# Designing a minibinder against a DUF6036 nucleotidyltransferase

A surface that mixes charged groups, exposed backbone and hydrophobic side chains poses a problem of compensation: each polar group that a binder strips of water needs a new partner. Here that surface belongs to a DUF6036 family nucleotidyltransferase from Roseivirga pacifica. Nothing has been assayed, and all structures and effects on binding are computed.

Target sequence: MNNLFNPDFIDFLTCFNRFGVKYILVGGYSVVLHGYPRTTGDMDLWTECSKENYGSIVRAFDCFDLPVFDMTEDNFLDTENLNVFRFGRPPVAIDLITKVTGLDFASAWNRKEVASFEGLSVNYLHLSDLKTTKLATGRPKDINDLQNLE

Starting binder: SEEIRKEIRKERKKIHLPVAAKFRKEMDKVKDKSKKAKDKVYLKFKKVLEKEIEKFRKSVTDPDKIDAIDRLGGLYISQFDPDAVSPDRDRNQ

The binder has 93 residues, forming three helices and a C-terminal loop. Each mutant is compared with the parent, the best design so far. Residues belong to the binder unless assigned to the target.

## Mutant 1

The binder carrying Gln79 to Phe is predicted to underperform the parent by a wide margin. Gln79, in helix 3, hydrogen-bonds to the backbone of target Pro67 and rests against target Phe69. A phenyl ring cannot make that bond and needs more room, which may explain why no reliable complex emerges. Gln79 stays.

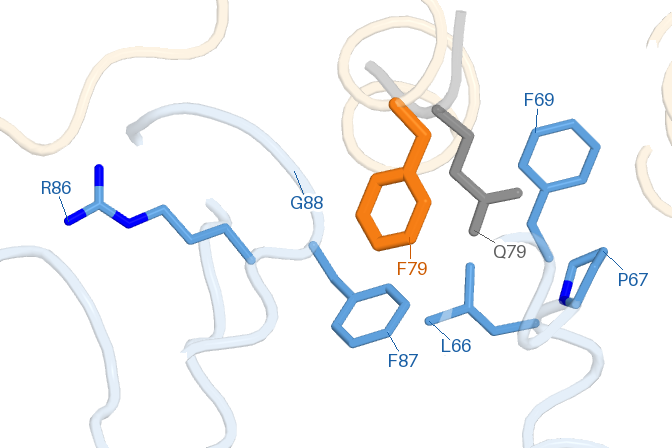
Gln79 to Phe, overlaid on the parent's pose near target Pro67 and Phe69, with the old side chain gray, the new one orange and target residues blue. Here and below, any dashes link polar atoms that lie close in one sampled model; only those that persist from model to model count as bonds in the text.

## Mutant 2

The mutant with Phe23 to Trp, Tyr76 to Leu and Asp88 to Glu is expected to lose much affinity. In the parent, Phe23 touches target Phe69, Tyr76 hydrogen-bonds to the backbone of target Asp65, and Asp88 pairs with target Arg86. Leucine lacks tyrosine's hydroxyl, but without a dependable pose no single substitution can be blamed. None is kept.

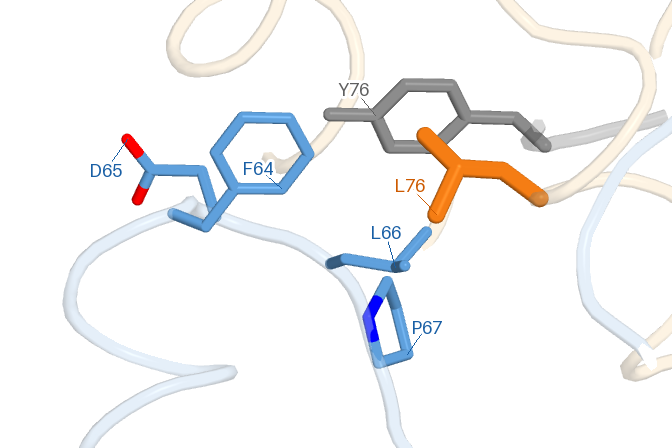
Tyr76 to Leu, overlaid on the parent's pose beside target Asp65, Leu66 and Pro67.

## Mutant 3

Relative to the parent, Arg24 to His, Ala84 to Ser and Pro87 to Lys together seem to favor complex formation in the model. His24 trades a salt bridge with target Asp70 for contact with target Phe69. Lys87 hydrogen-bonds to the backbone of target Glu80. Ser84 now pairs backbone to backbone with target Arg86, as Ser86 does with target Asn83 and Val84. Removing proline may free the loop to lie along this strand, though the substitutions are not tested separately. All three carry forward.

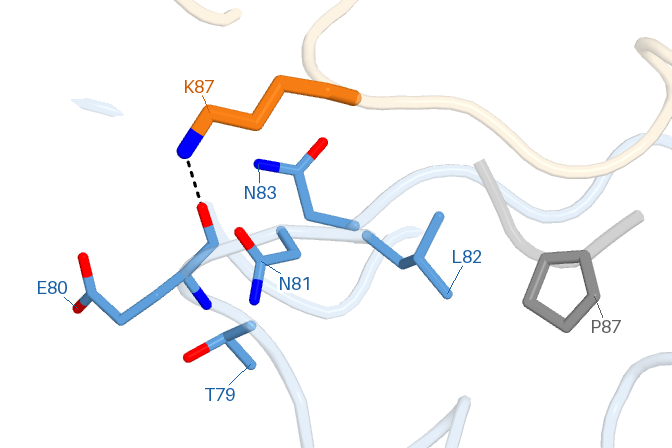
Pro87 to Lys near target Glu80, Asn81 and Leu82, with the old binder overlaid on the new pose.

## Mutant 4

It would seem that Phe23 to Tyr leaves predicted affinity lower. This helix 1 position loses its steady contact with target Phe69, and the hydrogen bond from Tyr42 to target Asp70 also disappears. The added hydroxyl is probably too bulky or polar for this spot. Phe23 stays.

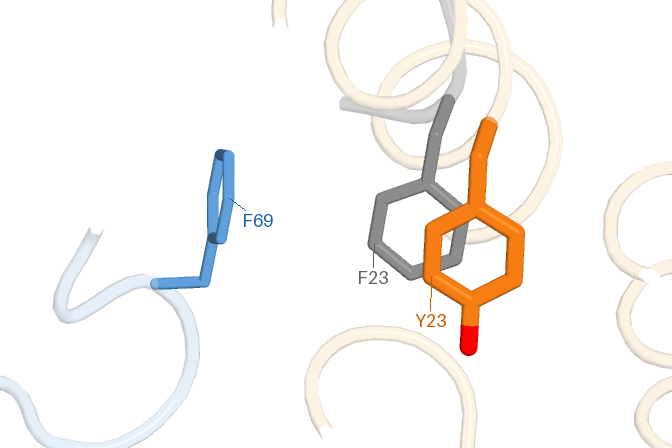
Phe23 to Tyr beside target Phe69.

## Mutant 5

Should the binder carry Arg9 to Lys, Arg71 to Lys and Asn92 to Thr, its computed affinity will fall steeply. The parent's Arg9 and Arg71 form salt bridges with target Asp11 and Asp8, respectively, while Asn92 only grazes the target. Lysine keeps the charge but lacks arginine's broad array of hydrogen-bond donors. That is a possible cause, although the mutant's pose is too uncertain to check. The parent stands.

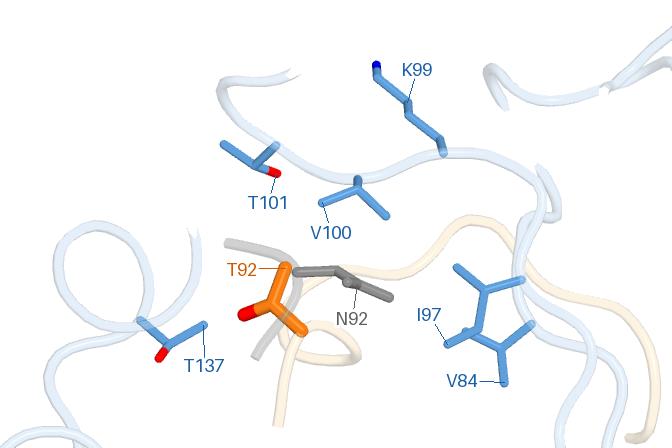
Asn92 to Thr, overlaid on the parent's pose near target Val84 and Ile97.

## Mutant 6

The binder carrying Tyr42 to Lys is predicted to outperform the parent. At this helix 2 position, a hydrogen bond to target Asp70 becomes a salt bridge, and a positive charge plausibly suits the carboxylate better than a neutral hydroxyl. Nearby, Val19 and His24 make new contacts with target Phe69. This mutant becomes the parent.

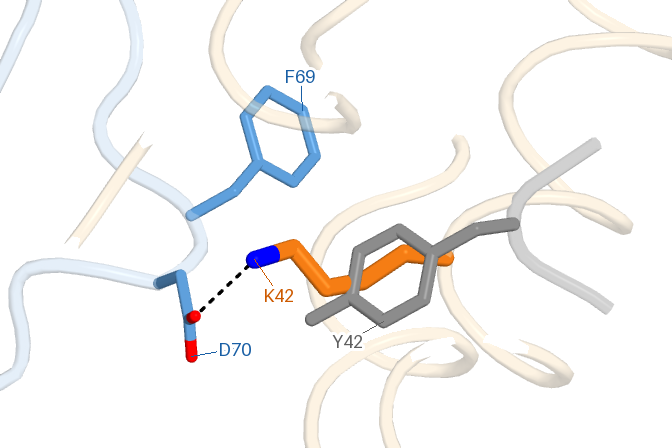
Tyr42 to Lys beside target Phe69 and Asp70.

## Mutant 7

The mutant with Arg9 to His, Lys87 to Arg and Gln93 to Tyr is expected to lose considerable affinity. His9 still touches target Phe64 but loses the hydrogen bond to its backbone and the salt bridge with target Asp11. Arg87 drops the bond to target Glu80. Tyr93 gains packing against target Val26, Asp44 and Ile97, apparently too little to compensate. All three are discarded.

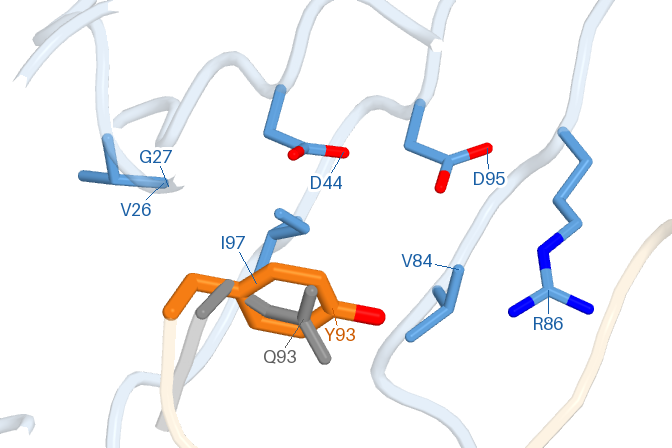
Gln93 to Tyr near target Val26, Gly27, Asp44 and Ile97.

## Mutant 8

Relative to the parent, His16 to Phe, Gln79 to Leu and Asp88 to Asn seem to disfavor the modelled complex. Phe16 and Leu79 both lie against target Pro67 and Phe69, and Asn88 retains a backbone hydrogen bond to target Asn83. Leucine, however, cannot reproduce Gln79's bonds to the target backbone, suggesting that packing is a poor exchange for them. The parent is unchanged.

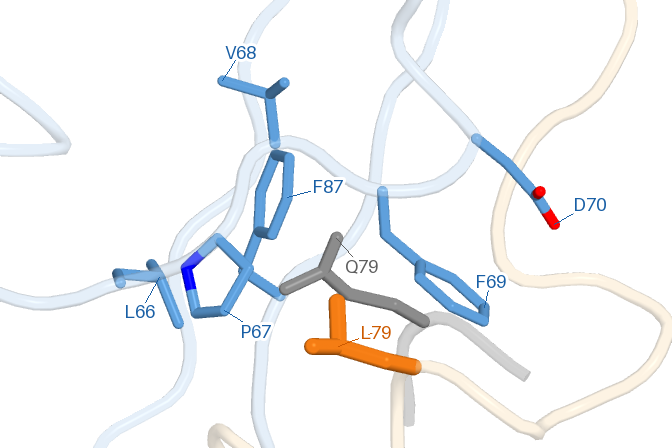
Gln79 to Leu among target Pro67, Phe69 and Phe87.

## Mutant 9

It would seem that Arg5 to Lys, Ala20 to Leu and Asp81 to Arg leave predicted affinity far lower. In the parent, Arg5 pairs with target Asp8 and Asp11, Ala20 sits against target Phe69, and Asp81 pairs with target Arg89. Reversing that last charge could cause repulsion, but no trustworthy pose is available to confirm it. None is retained.

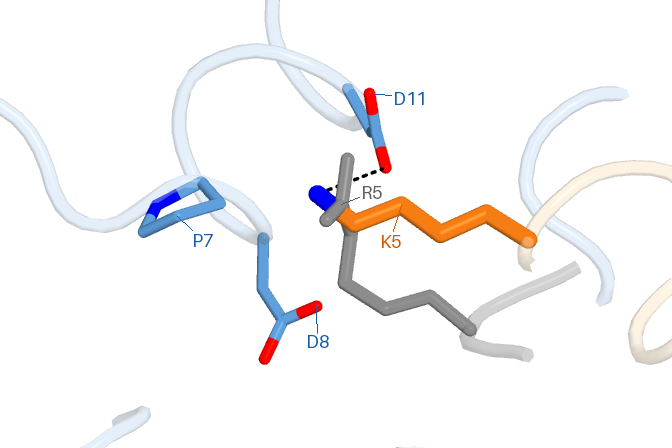
Arg5 to Lys beside target Pro7, Asp8 and Asp11.

## Mutant 10

Should the binder carry His16 to Met, Ala20 to Leu and Lys87 to Leu, its modelled affinity will drop sharply. Met16 and Leu20 maintain contact with target Phe69, but Leu87 loses the hydrogen bond to target Glu80. Lys13 and Leu17 also leave target Pro67, perhaps because the larger residue at position 20 displaces helix 1. The mutant is set aside.

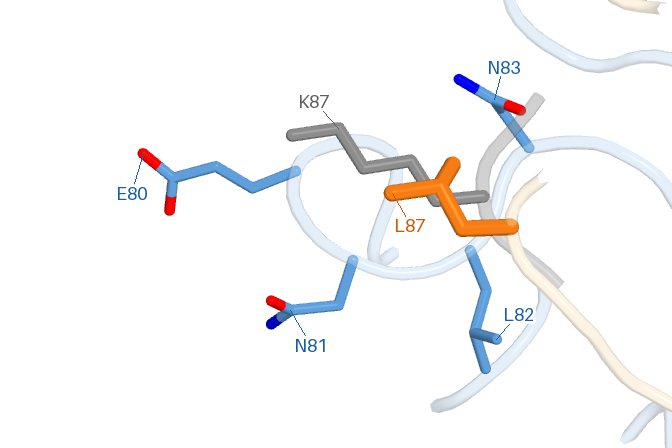
Lys87 to Leu beside target Glu80, Asn81 and Leu82.

## Mutant 11

The binder carrying His24 to Asp, Gln79 to Glu and Asp90 to Pro is predicted to fall far short of the parent. Asp24 and Pro90 lose their predecessors' contacts with target Phe69 and Thr137, respectively. Glu79 has glutamine's shape but lacks its donor group, and the backbone hydrogen bonds vanish. Added negative charge near target Asp70 may also hurt. The parent stands.

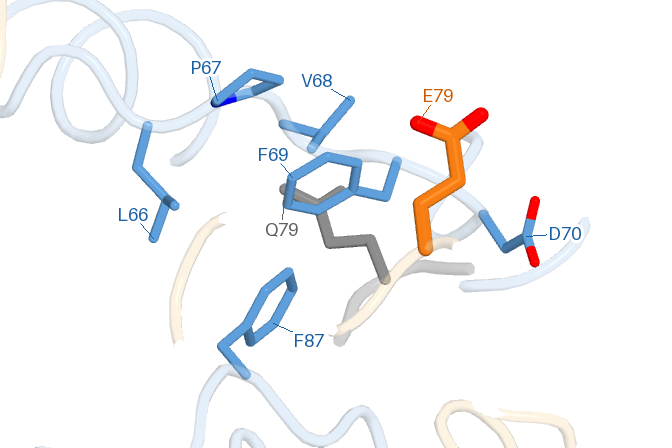
Gln79 to Glu near target Pro67, Phe69 and Asp70.

## Mutant 12

The mutant with Leu72 to Ile, Gln79 to Met and Asp90 to Ala is expected to lose much affinity. Ile72 only brushes target Asp8, against which leucine packs, and Ala90 gives up target Thr137. Met79 touches target Phe69 without bonding to the backbone, again suggesting a need for the amide. None carries forward.

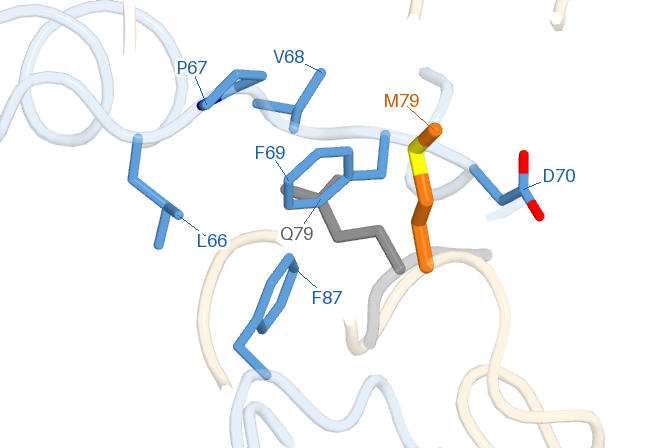
Gln79 to Met near target Pro67, Phe69 and Phe87.

## Mutant 13

Relative to the parent, Phe23 to Tyr, Gln79 to Met and Asn92 to Asp seem to disfavor the computed complex strongly. Tyr23 again loses target Phe69, and Met79 again lacks the backbone hydrogen bonds. Position 92 remains marginal to the interface, so the first two substitutions are the likelier causes. The parent is retained.

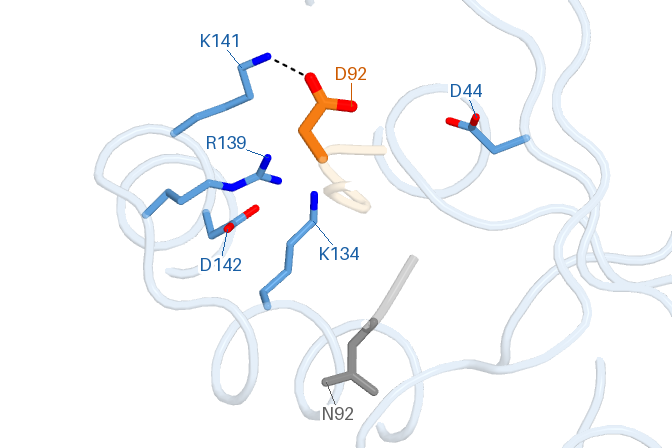
Asn92 to Asp near target Asp44, Arg139 and Lys141, with the old binder overlaid on the new pose.

## Mutant 14

It would seem that His16 to Phe, His24 to Arg and Ser86 to Thr leave predicted affinity lower. Thr86 preserves the backbone pairing. Phe16 moves from target Phe69 to Pro67, Arg24 touches target Phe69 without histidine's hydrogen bond, and Lys42 loses packing on target Asp70. These shifts single out no cause, and the mutant is dropped.

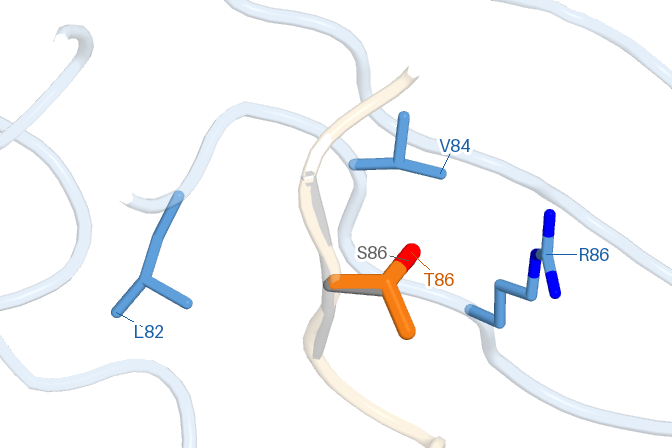
Ser86 to Thr beside target Leu82, Val84 and Arg86.

## Mutant 15

Should the binder carry Phe80 to Met, Lys87 to Leu and Gln93 to Ile, its computed affinity will fall. Met80 still meets target Phe69, although His16 and Val19 no longer do, and Ile93 hardly reaches the target. Leu87 again forfeits the bond to target Glu80, which may contribute. The parent is unchanged.

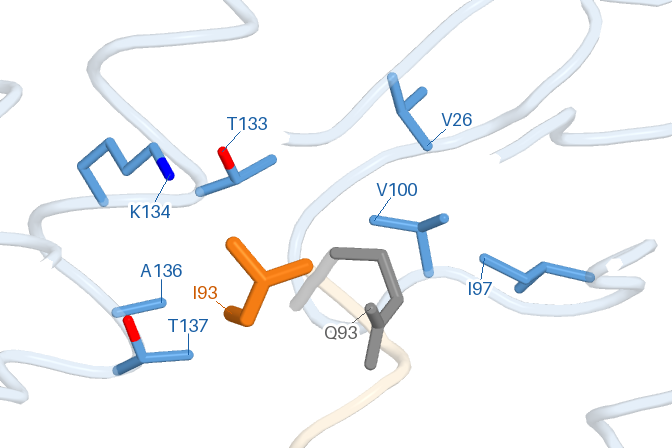
Gln93 to Ile near target Val26, Thr133 and Lys134.

## Mutant 16

The binder carrying Arg12 to Leu, His24 to Arg and Asp28 to Glu is predicted to outperform the parent. Positions 12 and 28 make no steady target contact before or after, and Arg24 only skims target Phe69. His16 regains target Pro67 and Gln79 regains packing on target Phe69, while Lys42 loses packing on target Asp70. The contacts do not explain the gain, though leucine and glutamate may stabilize helix 1. All three are kept.

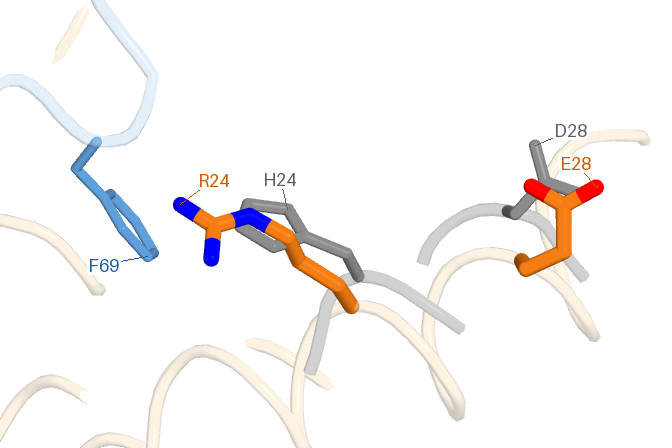
His24 to Arg and Asp28 to Glu, with target Phe69 drawn and the old binder overlaid on the new pose.

## The resulting design

Mutant 16 is the best overall, with a confidently modelled interface and predicted binding far better than at the start. Position 24 has reverted to arginine, leaving Leu12, Glu28, Lys42, Ser84 and Lys87 as the net changes.

Final binder: SEEIRKEIRKELKKIHLPVAAKFRKEMEKVKDKSKKAKDKVKLKFKKVLEKEIEKFRKSVTDPDKIDAIDRLGGLYISQFDPDSVSKDRDRNQ

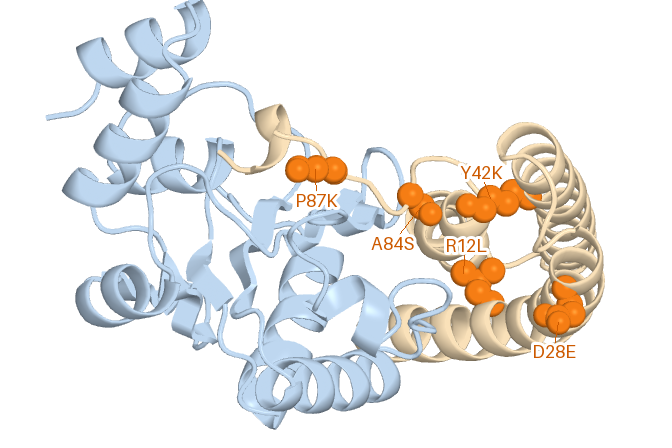
The final complex, with the target pale blue, the binder pale orange and side chains that differ from the start as orange spheres.

## What the target asks of a binder

The predictions favor positive charge facing the target's acidic residues: Arg5 and Arg9 at target Asp11, Arg71 at target Asp8, and Lys13 at target Asp62 and Asp65. Lysine is also favored over tyrosine at position 42, although its salt bridge is absent from the final model.

Around target Phe64 to Phe69, they favor packing from His16, Ala20, Phe23, Leu75 and Phe80, together with hydrogen bonds to the target backbone from Tyr76 and Gln79. In the binder's loop, they favor Ser84 and Ser86 pairing with the target's strand, and Lys87 reaching the backbone of target Glu80.

The clearest things to avoid, each tested alone, are phenylalanine at position 79 and tyrosine at 23. Evidence from combined substitutions also argues, less firmly, against any other replacement tried for Gln79, shortening the interface arginines, enlarging Ala20 or making position 87 hydrophobic.